The target is a putative superoxide reductase, a member of a family of iron enzymes that reduce superoxide to hydrogen peroxide. The site is a patch of strands and adjoining loops, where glutamates and lysines surround a few small nonpolar side chains. The binder is a nanobody (VHH). All structures and binding effects here come from computation, and none is a laboratory measurement.

Target sequence: MKLSDFIKTEDFKKEKHVPVIEAPEKVKKDEKVQIVVTVGKEIPHPNTTEHHIRWIKVFFQPDGDPYVYEVGRYEFNAHGESVQGPNIGAVYTEPTVTTVVKLNRSGTIIALSYCNIHGLWESSQKITVEE

Starting nanobody: EVQLLESGGGEVQPGGSLRLSCAASGFTLWVFAMSWYRQAPGKQREWVSTIAWSGDTDYAESVKGRFTISRDNAKNTLYLQMSSLRAEDTAVYYCAKSKRGSVRDAGNEFEGAYWGQGTLVTVKP

Folding the sequences together gives this model.
């Protein structure tokens, strides 16, 4: 039994927990590339003190490389907490990430998200790097 | 589903101005390079302008100094401000979503681009 046995994926049009990756399909070597990852893009996810997306991690697996490399970790830390009680606080952190990278070879962008109730979800998208 | 809806075309006198709009849905517009293309009657579709994810812009030589590409990220909408219009600018104008994020290659990639249905601009003689 491994952690990978509990990481789920699905069509984002059917499942709100799947992180949706938006990035160019083709880029030039050394070009700045924007990657956007969102949970709840098509079907909104709850954002309450008791039920929310806690974080997204983004990885890159270069073609032919047996390893992944971490692009970043993005925590969503405010969910309406207050001294007067839950869900009446001033701040709710939305589960959207924007990051910028440079890539020097083709590979796969991989996103991993965590819902505090429904666990770990993943998605991936290929990107081609040209000379 | 990616959808692009152009509007703002019409008839105008030489030297006049028009602002074209392209409402985008099904994707986050500012993640990708966005372009305007045009096709005059009996001619091949030609590149007009591109705006990159970064906001960097590029223009075809025939429109430099007269046309300005821009976007409103909150409205998910692309614009083309056209001024000093000439009879040669008469064409159907198309909004296009590139598979790329930058200007360097966006103007040269017709294959795999997503296109709108176009909006007609007519500059009277």
């Amino acid at each position: 039994m491994k952690l990978s046995d509990f990481i789920k994926t699905e069509d984002f049009k059917k499942e709100k927990h799947v992180p949706v990756i938006e990035a160019p399909e083709k880029v030039k070597k050394d070009e700045k590339v924007q990657i956007v990852v969102t949970v709840g893009k098509e079907i909104p996810h709850p954002n309450t003190t008791e039920h929310h997306i806690r974080w997204i991690k983004v990885f890159f697996q270069p073609d032919g490389d047996p390893y992944v490399y971490e692009v970043g970790r993005y925590e969503f830390n405010a969910h309406g907490e207050s001294v007067q009680g839950p869900n009446i606080g001033a701040v709710y952190t939305e589960p959207t990430v924007t990051t910028v990278v440079k890539l020097n070879r083709s590979g796969t962008i991989i996103a991993l998200s965590y819902c505090n109730i429904h666990g770990l979800w993943e998605s991936s998208q290929k990107i081609t790097v040209e000379e | 589903e990616v959808q692009l809806l152009e509007s703002g075309g019409g008839e105008v006198q030489p030297g006049g101005s028009l602002r074209l709009s392209c409402a985008a849905s099904g994707f986050t517009l500012w993640v990708f390079a966005m372009s305007w293309y045009r096709q005059a009657p009996g001619k091949q579709r030609e590149w007009v302008s591109t705006i990159a994810w970064s906001g960097d812009t590029d223009y075809a030589e025939s429109v430099k100094g007269r046309f300005t590409i821009s976007r409103d990220n909150a409205k998910n909408t692309l614009y083309l401000q056209m001024s000093s219009l000439r009879a040669e600018d008469t064409a159907v104008y198309y909004c296009a979503k590139s598979k790329r994020g930058s200007v360097r290659d966006a103007g040269n990639e017709f294959e795999g681009a997503y296109w709108g249905q176009g909006t007609l601009v007519t500059v009277k003689p």

Numbering is sequential along each chain and follows no antibody scheme. At the start, CDR1 lies against target E22, A23, Q34 and V36, CDR2 reaches target K32, Q34 and V100, and CDR3 meets target E25, K26, E31 and E130. Swaps are always in the binder, and each trial is compared with the parent, meaning the best design so far.

## Trial 1: W30F, K99V, R100G

Combining W30F, K99V and R100G gives a large predicted loss. In the parent, CDR1's W30 rests on target Q34 and V36. In CDR3, K99 holds target E25 through a backbone hydrogen bond and a salt bridge, while R100 lies along target K26 and pairs with target E130. The variant cannot be placed reliably. Removing positive charges that face glutamates is a plausible cause, but the swaps cannot be judged separately.

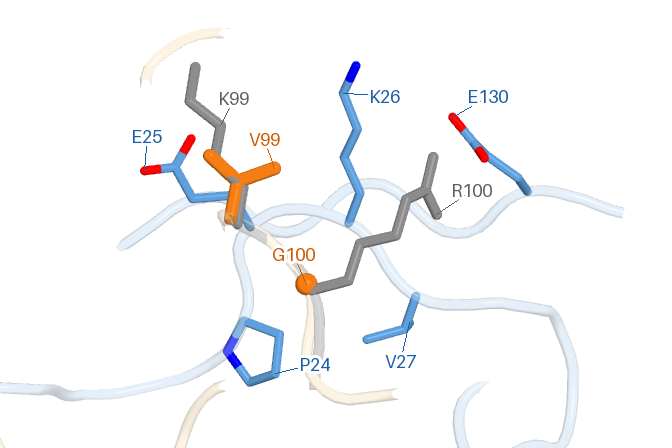
K99V and R100G near target E25, K26 and E130, with old side chains in gray, new ones in orange and target residues in blue. Here and below, any dashes link polar atoms that lie close in one sampled model; the text follows the consensus of the predictions, so the two can differ.

## Trial 2: W53K, R100E

W53K with R100E is predicted to be very harmful. The parent's W53, in CDR2, covers target K32, Q34 and V100 and hydrogen-bonds to the backbone of that lysine. A lysine in the binder offers no comparable flat surface, and R100E would put an acid opposite target E130. Both explanations are inferences, since the variant's position is uncertain.

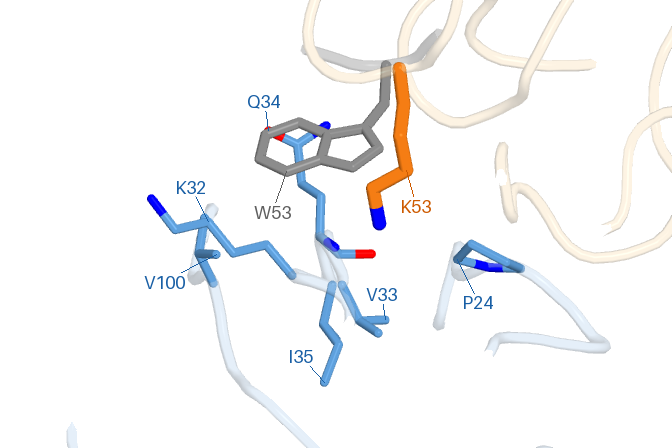
W53K near target K32, Q34 and V100, with the variant overlaid on the parent's pose.

## Trial 3: G101N, D105G

With the CDR3 swaps G101N and D105G, computed binding goes down. Binder G101 only grazes target P24, and binder D105 has no consistent partner in this parent, so the old contacts explain little. No dependable pose emerges for the variant. Perhaps the loop needs glycine's small size or flexibility at position 101.

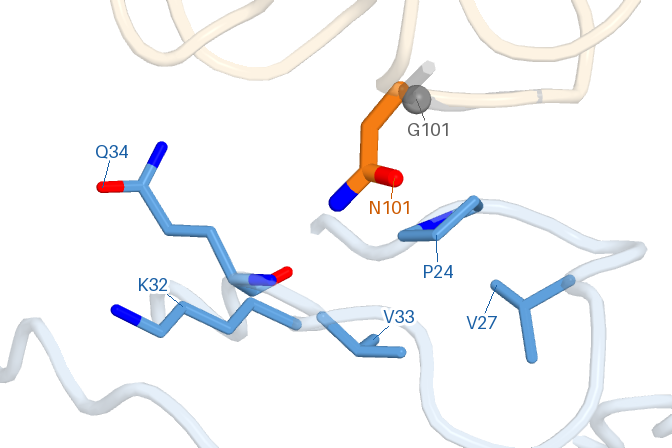
G101N beside target P24, V27 and K32.

## Trial 4: W30S, V31H, R100D

The variant carrying W30S, V31H and R100D badly underperforms in silico. In the parent, W30 and V31 share target V36 and also touch target Q34 and E22, respectively. The swaps make this stretch of CDR1 more polar and replace the arginine that pairs with target E130 with an acid. Either change could hurt, and there is no trustworthy structure to tell them apart.

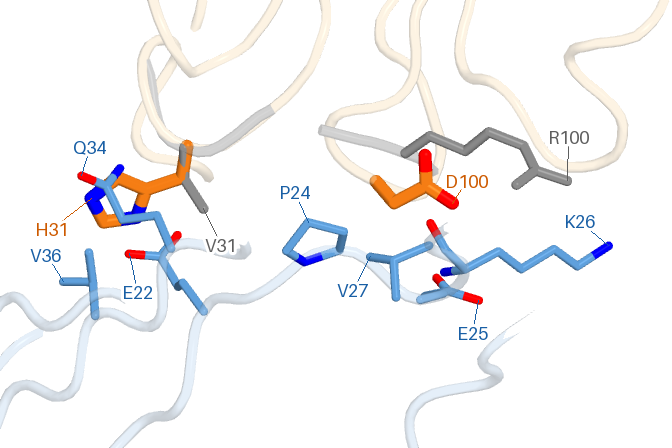
R100D and V31H overlaid on the parent's pose, near target E22, K26 and V36.

## Trial 5: W30N, A113S

W30N plus A113S is predicted to be beneficial. Binder position 30 gives up tryptophan's packing against target Q34 and V36 and gains a backbone hydrogen bond to Q34. A smaller residue may let CDR1 settle against that strand. Position 113 in CDR3 makes no lasting contact either way, which points toward W30N without isolating it. Both swaps enter the new parent.

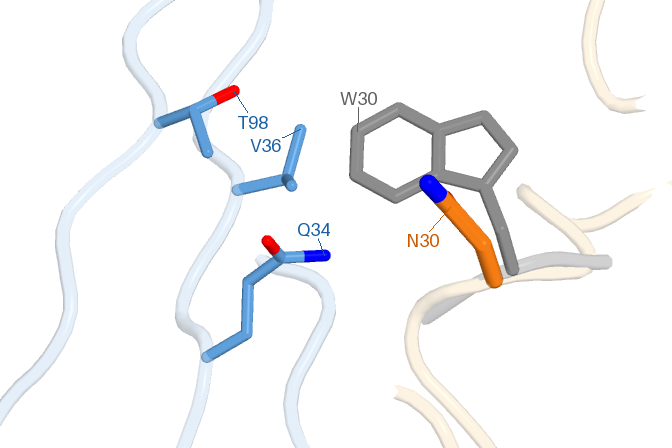
W30N next to target Q34, V36 and T98.

## Trial 6: R104Y, G112I

Computed binding goes up with R104Y and G112I, both in CDR3. Binder R104 has no regular partner, whereas the tyrosine lies against target K28. Binder position 112 stays out of steady contact. A neutral side chain is plausibly a better neighbor for lysine than arginine is. The gain comes despite losing the parent's salt bridges from binder K99 to target E25 and from binder D105 to target K28. This variant becomes the parent.

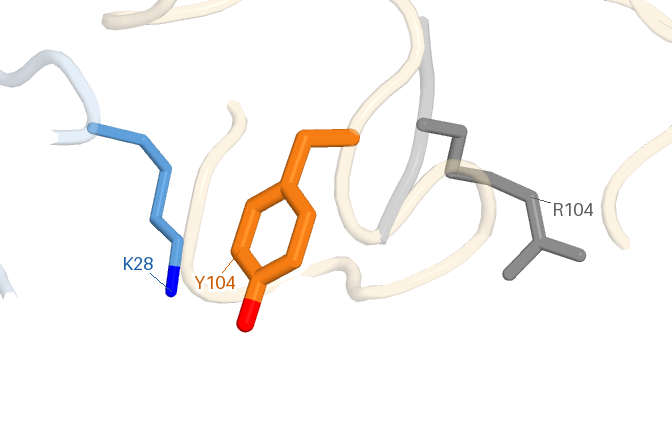
R104Y beside target K28, with the previous binder overlaid on the new pose.

## Trial 7: F27D, T28K

Together, F27D and T28K are predicted to be strongly deleterious. In the parent's CDR1, T28 hydrogen-bonds to target E22 through both backbone and side chain, while F27 just brushes target E22 and K41. Lysine may look like a match for glutamate, but it probably cannot copy threonine's short-range geometry, and the new aspartate could repel that same glutamate. The variant's own contacts remain unresolved.

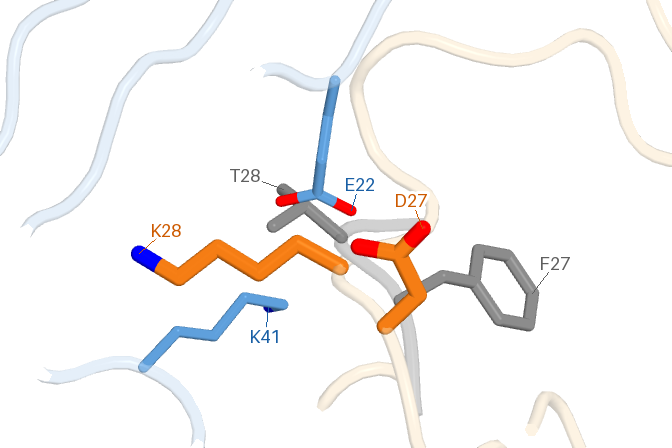
T28K and F27D near target E22 and K41, superimposed on the parent's pose.

## Trial 8: W53I, R100K, Y104W

A large predicted loss follows W53I, R100K and Y104W. Each swap alters a contact: binder W53 with target K32, Q34 and V100, binder R100 with target K26 and E130, and binder Y104 with target K28. The swaps broadly preserve chemical class, yet the variant finds no convincing placement. Shape may matter here, and isoleucine also lacks the indole's hydrogen-bond donor.

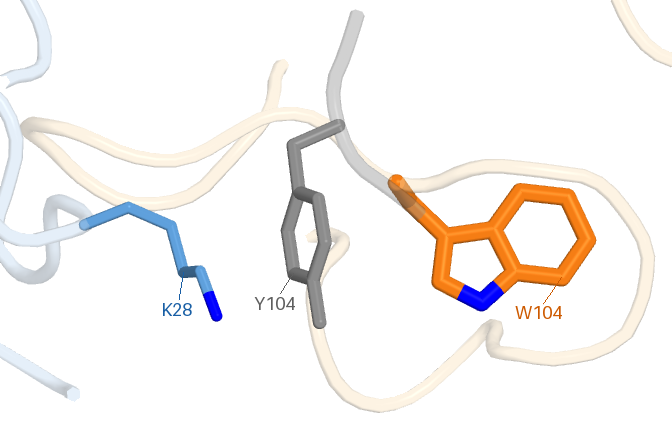
Y104W beside target K28, with the variant laid over the parent's pose.

## Trial 9: R100K, S102R

Pairing R100K with S102R sends computed binding sharply down. Binder K100 keeps the contact with target K26 and the salt bridge to target E130. Binder R102, however, merely leans on target E31, where serine makes a hydrogen bond. Binder E111 also loses its salt bridge to target K26, although binder N30 gains a hydrogen bond to target Q34. A well-placed hydroxyl may be worth more than a nearby opposite charge, though R100K could share the blame.

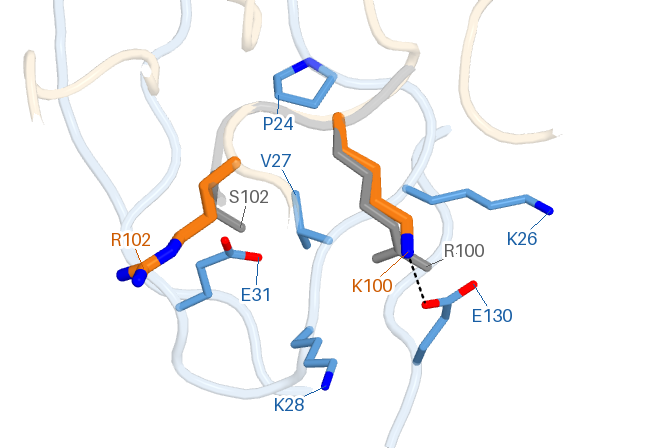
R100K and S102R among target K26, E31 and E130.

## Trial 10: S54D, Y104Q, F110E

The design with S54D, Y104Q and F110E outperforms the parent in silico. Glutamine takes over tyrosine's packing against target K28, and binder D105 regains its salt bridge to that lysine. Positions 54 in CDR2 and 110 in CDR3 have no persistent target contact before or after. The slimmer glutamine may leave room for the salt bridge, or the added acids may suit a lysine-rich surface. All three swaps are carried forward.

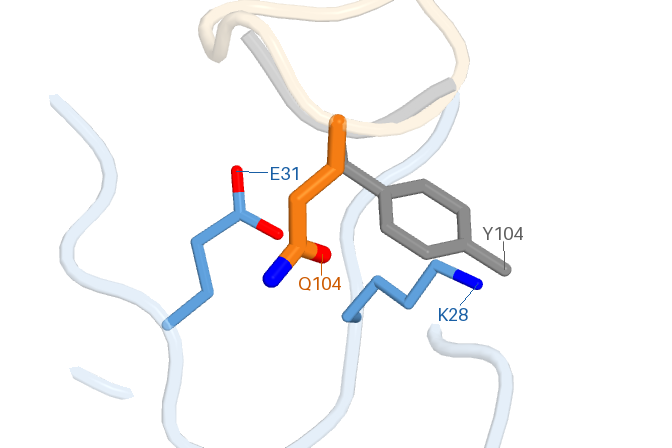
Y104Q with target K28 and E31.

## Trial 11: F32T, S102Q

F32T and S102Q together are predicted to be harmful. The ring of CDR1's F32 sits on target A23 and P24, whereas threonine hardly reaches the proline. Binder Q102 touches target E31 without serine's hydrogen bond, and the salt bridge from binder D105 to target K28 disappears. Both nonpolar and polar losses may contribute, and the parent stays.

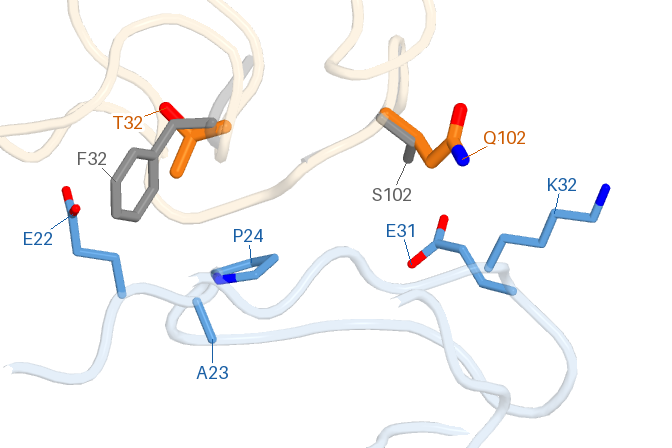
F32T and S102Q near target A23, P24 and E31.

## Trial 12: N30H, W53Y

N30H with W53Y yields a predicted loss. Histidine keeps the backbone hydrogen bond to target Q34 and adds a side-chain one, and binder T28 picks up a hydrogen bond to target K41. Tyrosine still contacts target K32 and Q34, but it loses target V100 and the bond to the K32 backbone. The added polar contacts apparently do not make up for the fit of the larger indole.

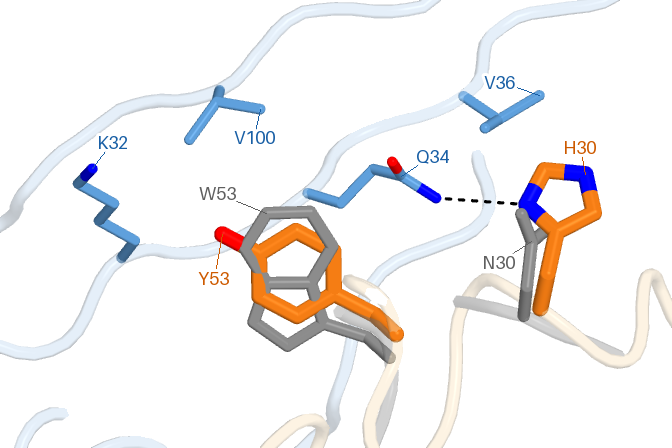
W53Y and N30H against target K32, Q34, V36 and V100.

## Trial 13: T28S, W53R

Computed binding goes far down with T28S and W53R. Serine retains a hydrogen bond to target E22, but the backbone bond is gone. Arginine bonds to the backbone of target E22 and Q34 while giving up target K32 and V100. Binder N30, V31 and F32 also lose their hold on target Q34, V36 and A23, respectively. New contacts, including a salt bridge from binder K97 to target E25, suggest that the interface shifts into a less favorable arrangement.

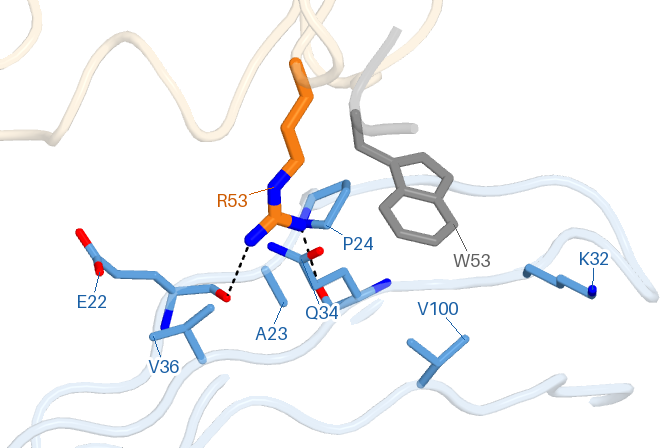
W53R amid target E22, K32, Q34 and V100.

## Trial 14: F32I, G101D, S102D

The combination of F32I, G101D and S102D is predicted to be highly deleterious. Binder I32 keeps target P24 but loses A23. Binder D101 gains packing against target P24 and V27, while binder D102 lacks serine's hydrogen bond to target E31. Elsewhere, binder R100 comes off target K26, binder D105 loses target K28, and binder E111 ends up near the like-charged target E130. Extra acids may unsettle CDR3 among the target's glutamates.

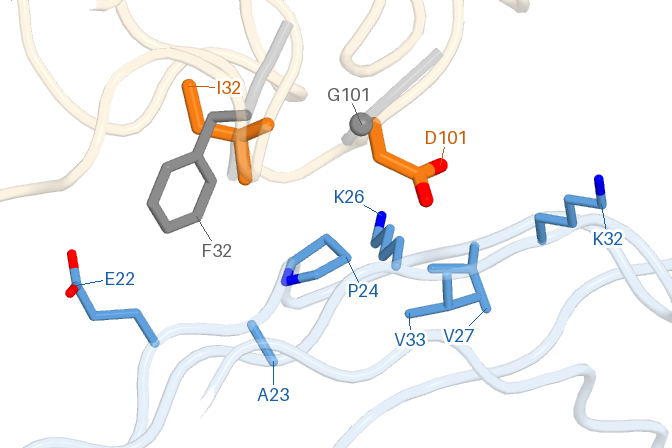
G101D and F32I near target A23, P24 and V27.

## Trial 15: V31S, F32L

The CDR1 swaps V31S and F32L bring a large predicted loss. The parent's V31 touches target E22, A23 and V36, and serine keeps only E22. Leucine reaches target P24 but, unlike phenylalanine, misses A23. Binder T28 gains a hydrogen bond to target K41, yet uncovering the small nonpolar patch seems to cost much more.

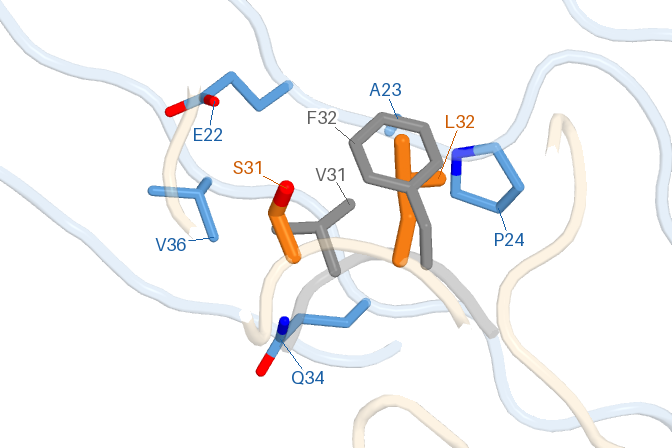
V31S and F32L facing target E22, A23, P24 and V36.

## Trial 16: V31I, E111N

With V31I and E111N, the nanobody underperforms in silico. Isoleucine touches the same target residues as valine. In CDR3, asparagine cannot keep glutamate's salt bridge to target K26, and binder K99 now rests against that lysine. Binder D105 loses its bridge to target K28 too. Lost charge pairing is the likelier cause, although a cost from the bulkier isoleucine is not excluded.

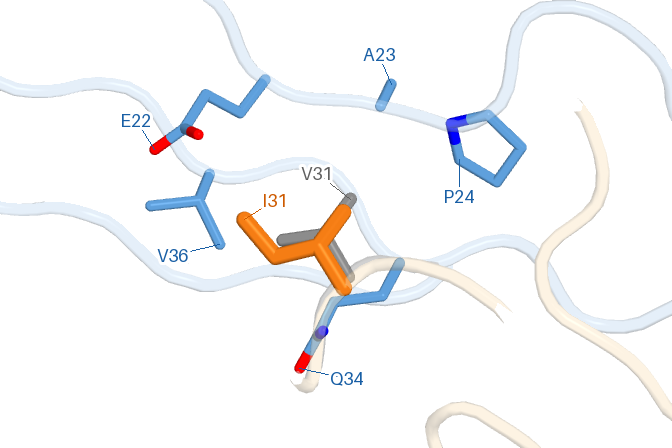
V31I beside target E22, A23 and V36.

## Trial 17: V31A, G101W

V31A plus G101W is predicted to be severely harmful. Alanine offers less surface than valine for target E22, A23 and V36. Binder G101 skims target P24 and K26, so tryptophan there could crowd the interface or distort CDR3. The modelled complex is too uncertain to confirm either idea.

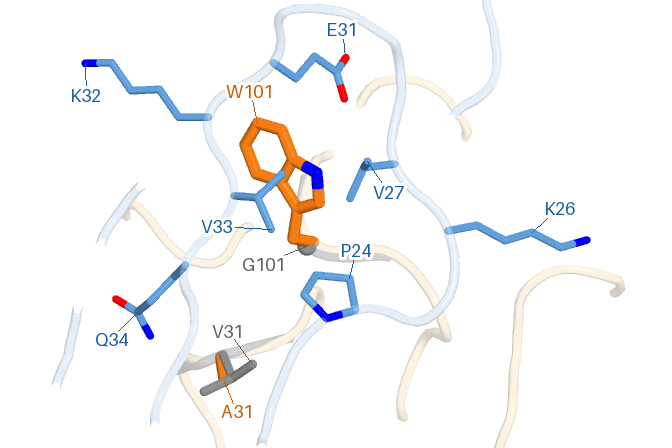
G101W and V31A with target P24, K26, V27 and Q34.

## Trial 18: T28N, K99D

T28N and K99D take computed binding down. Asparagine preserves threonine's hydrogen bonding to target E22 and adds some packing. Aspartate keeps the backbone pairing with target E25 but loses that with target K26, and it sets a negative charge beside E25. These contacts point to K99D, though it is not tested alone.

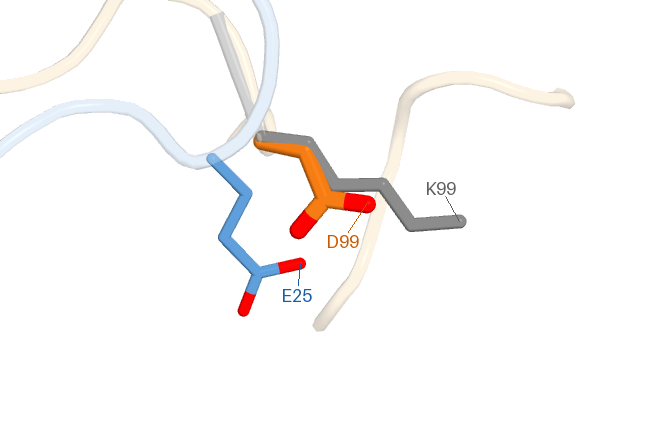
K99D next to target E25.

## The resulting design

The best design overall comes from trial 10, and it outperforms the start in silico by a wide margin. Relative to the start, it carries W30N, S54D, R104Q, F110E, G112I and A113S. Its interface is predicted with confidence.

Final nanobody: EVQLLESGGGEVQPGGSLRLSCAASGFTLNVFAMSWYRQAPGKQREWVSTIAWDGDTDYAESVKGRFTISRDNAKNTLYLQMSSLRAEDTAVYYCAKSKRGSVQDAGNEEEISYWGQGTLVTVKP

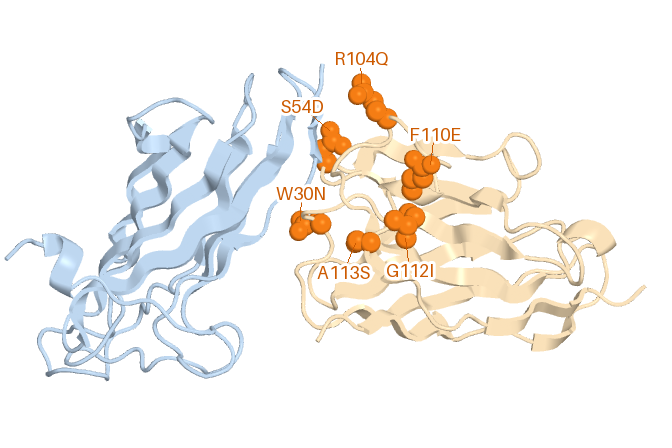
The whole final complex, with the target in pale blue, the binder in pale orange and side chains that differ from the start as orange spheres.

## What this target wants

Every trial combines swaps, so preferences at single positions are inferred. In CDR1, the predictions favor a compact hydrogen-bonding residue such as T28 at target E22, and a modest polar residue such as N30 with a backbone bond to target Q34. They also favor nonpolar V31 and aromatic F32 over target A23, P24 and V36. In CDR2, they favor W53, the only residue tried there that is seen both to reach target V100 and to bond to the target's K32 backbone.

In CDR3, the favored pattern is K99 along the backbone of target E25 and K26, R100 paired with target E130, glycine at 101, and the small hydroxyl of S102 at target E31. A neutral binder Q104 and acidic D105 suit target K28, while acidic binder E111 pairs with target K26.

The predictions argue against replacing binder W53, trimming the side chains at binder positions 31 and 32, or adding bulk at 101 and 102. Charge appears to need matching locally: acids at binder positions 99 through 102 occur only in predicted losses, while those at 105 and 111 have target lysines to pair with.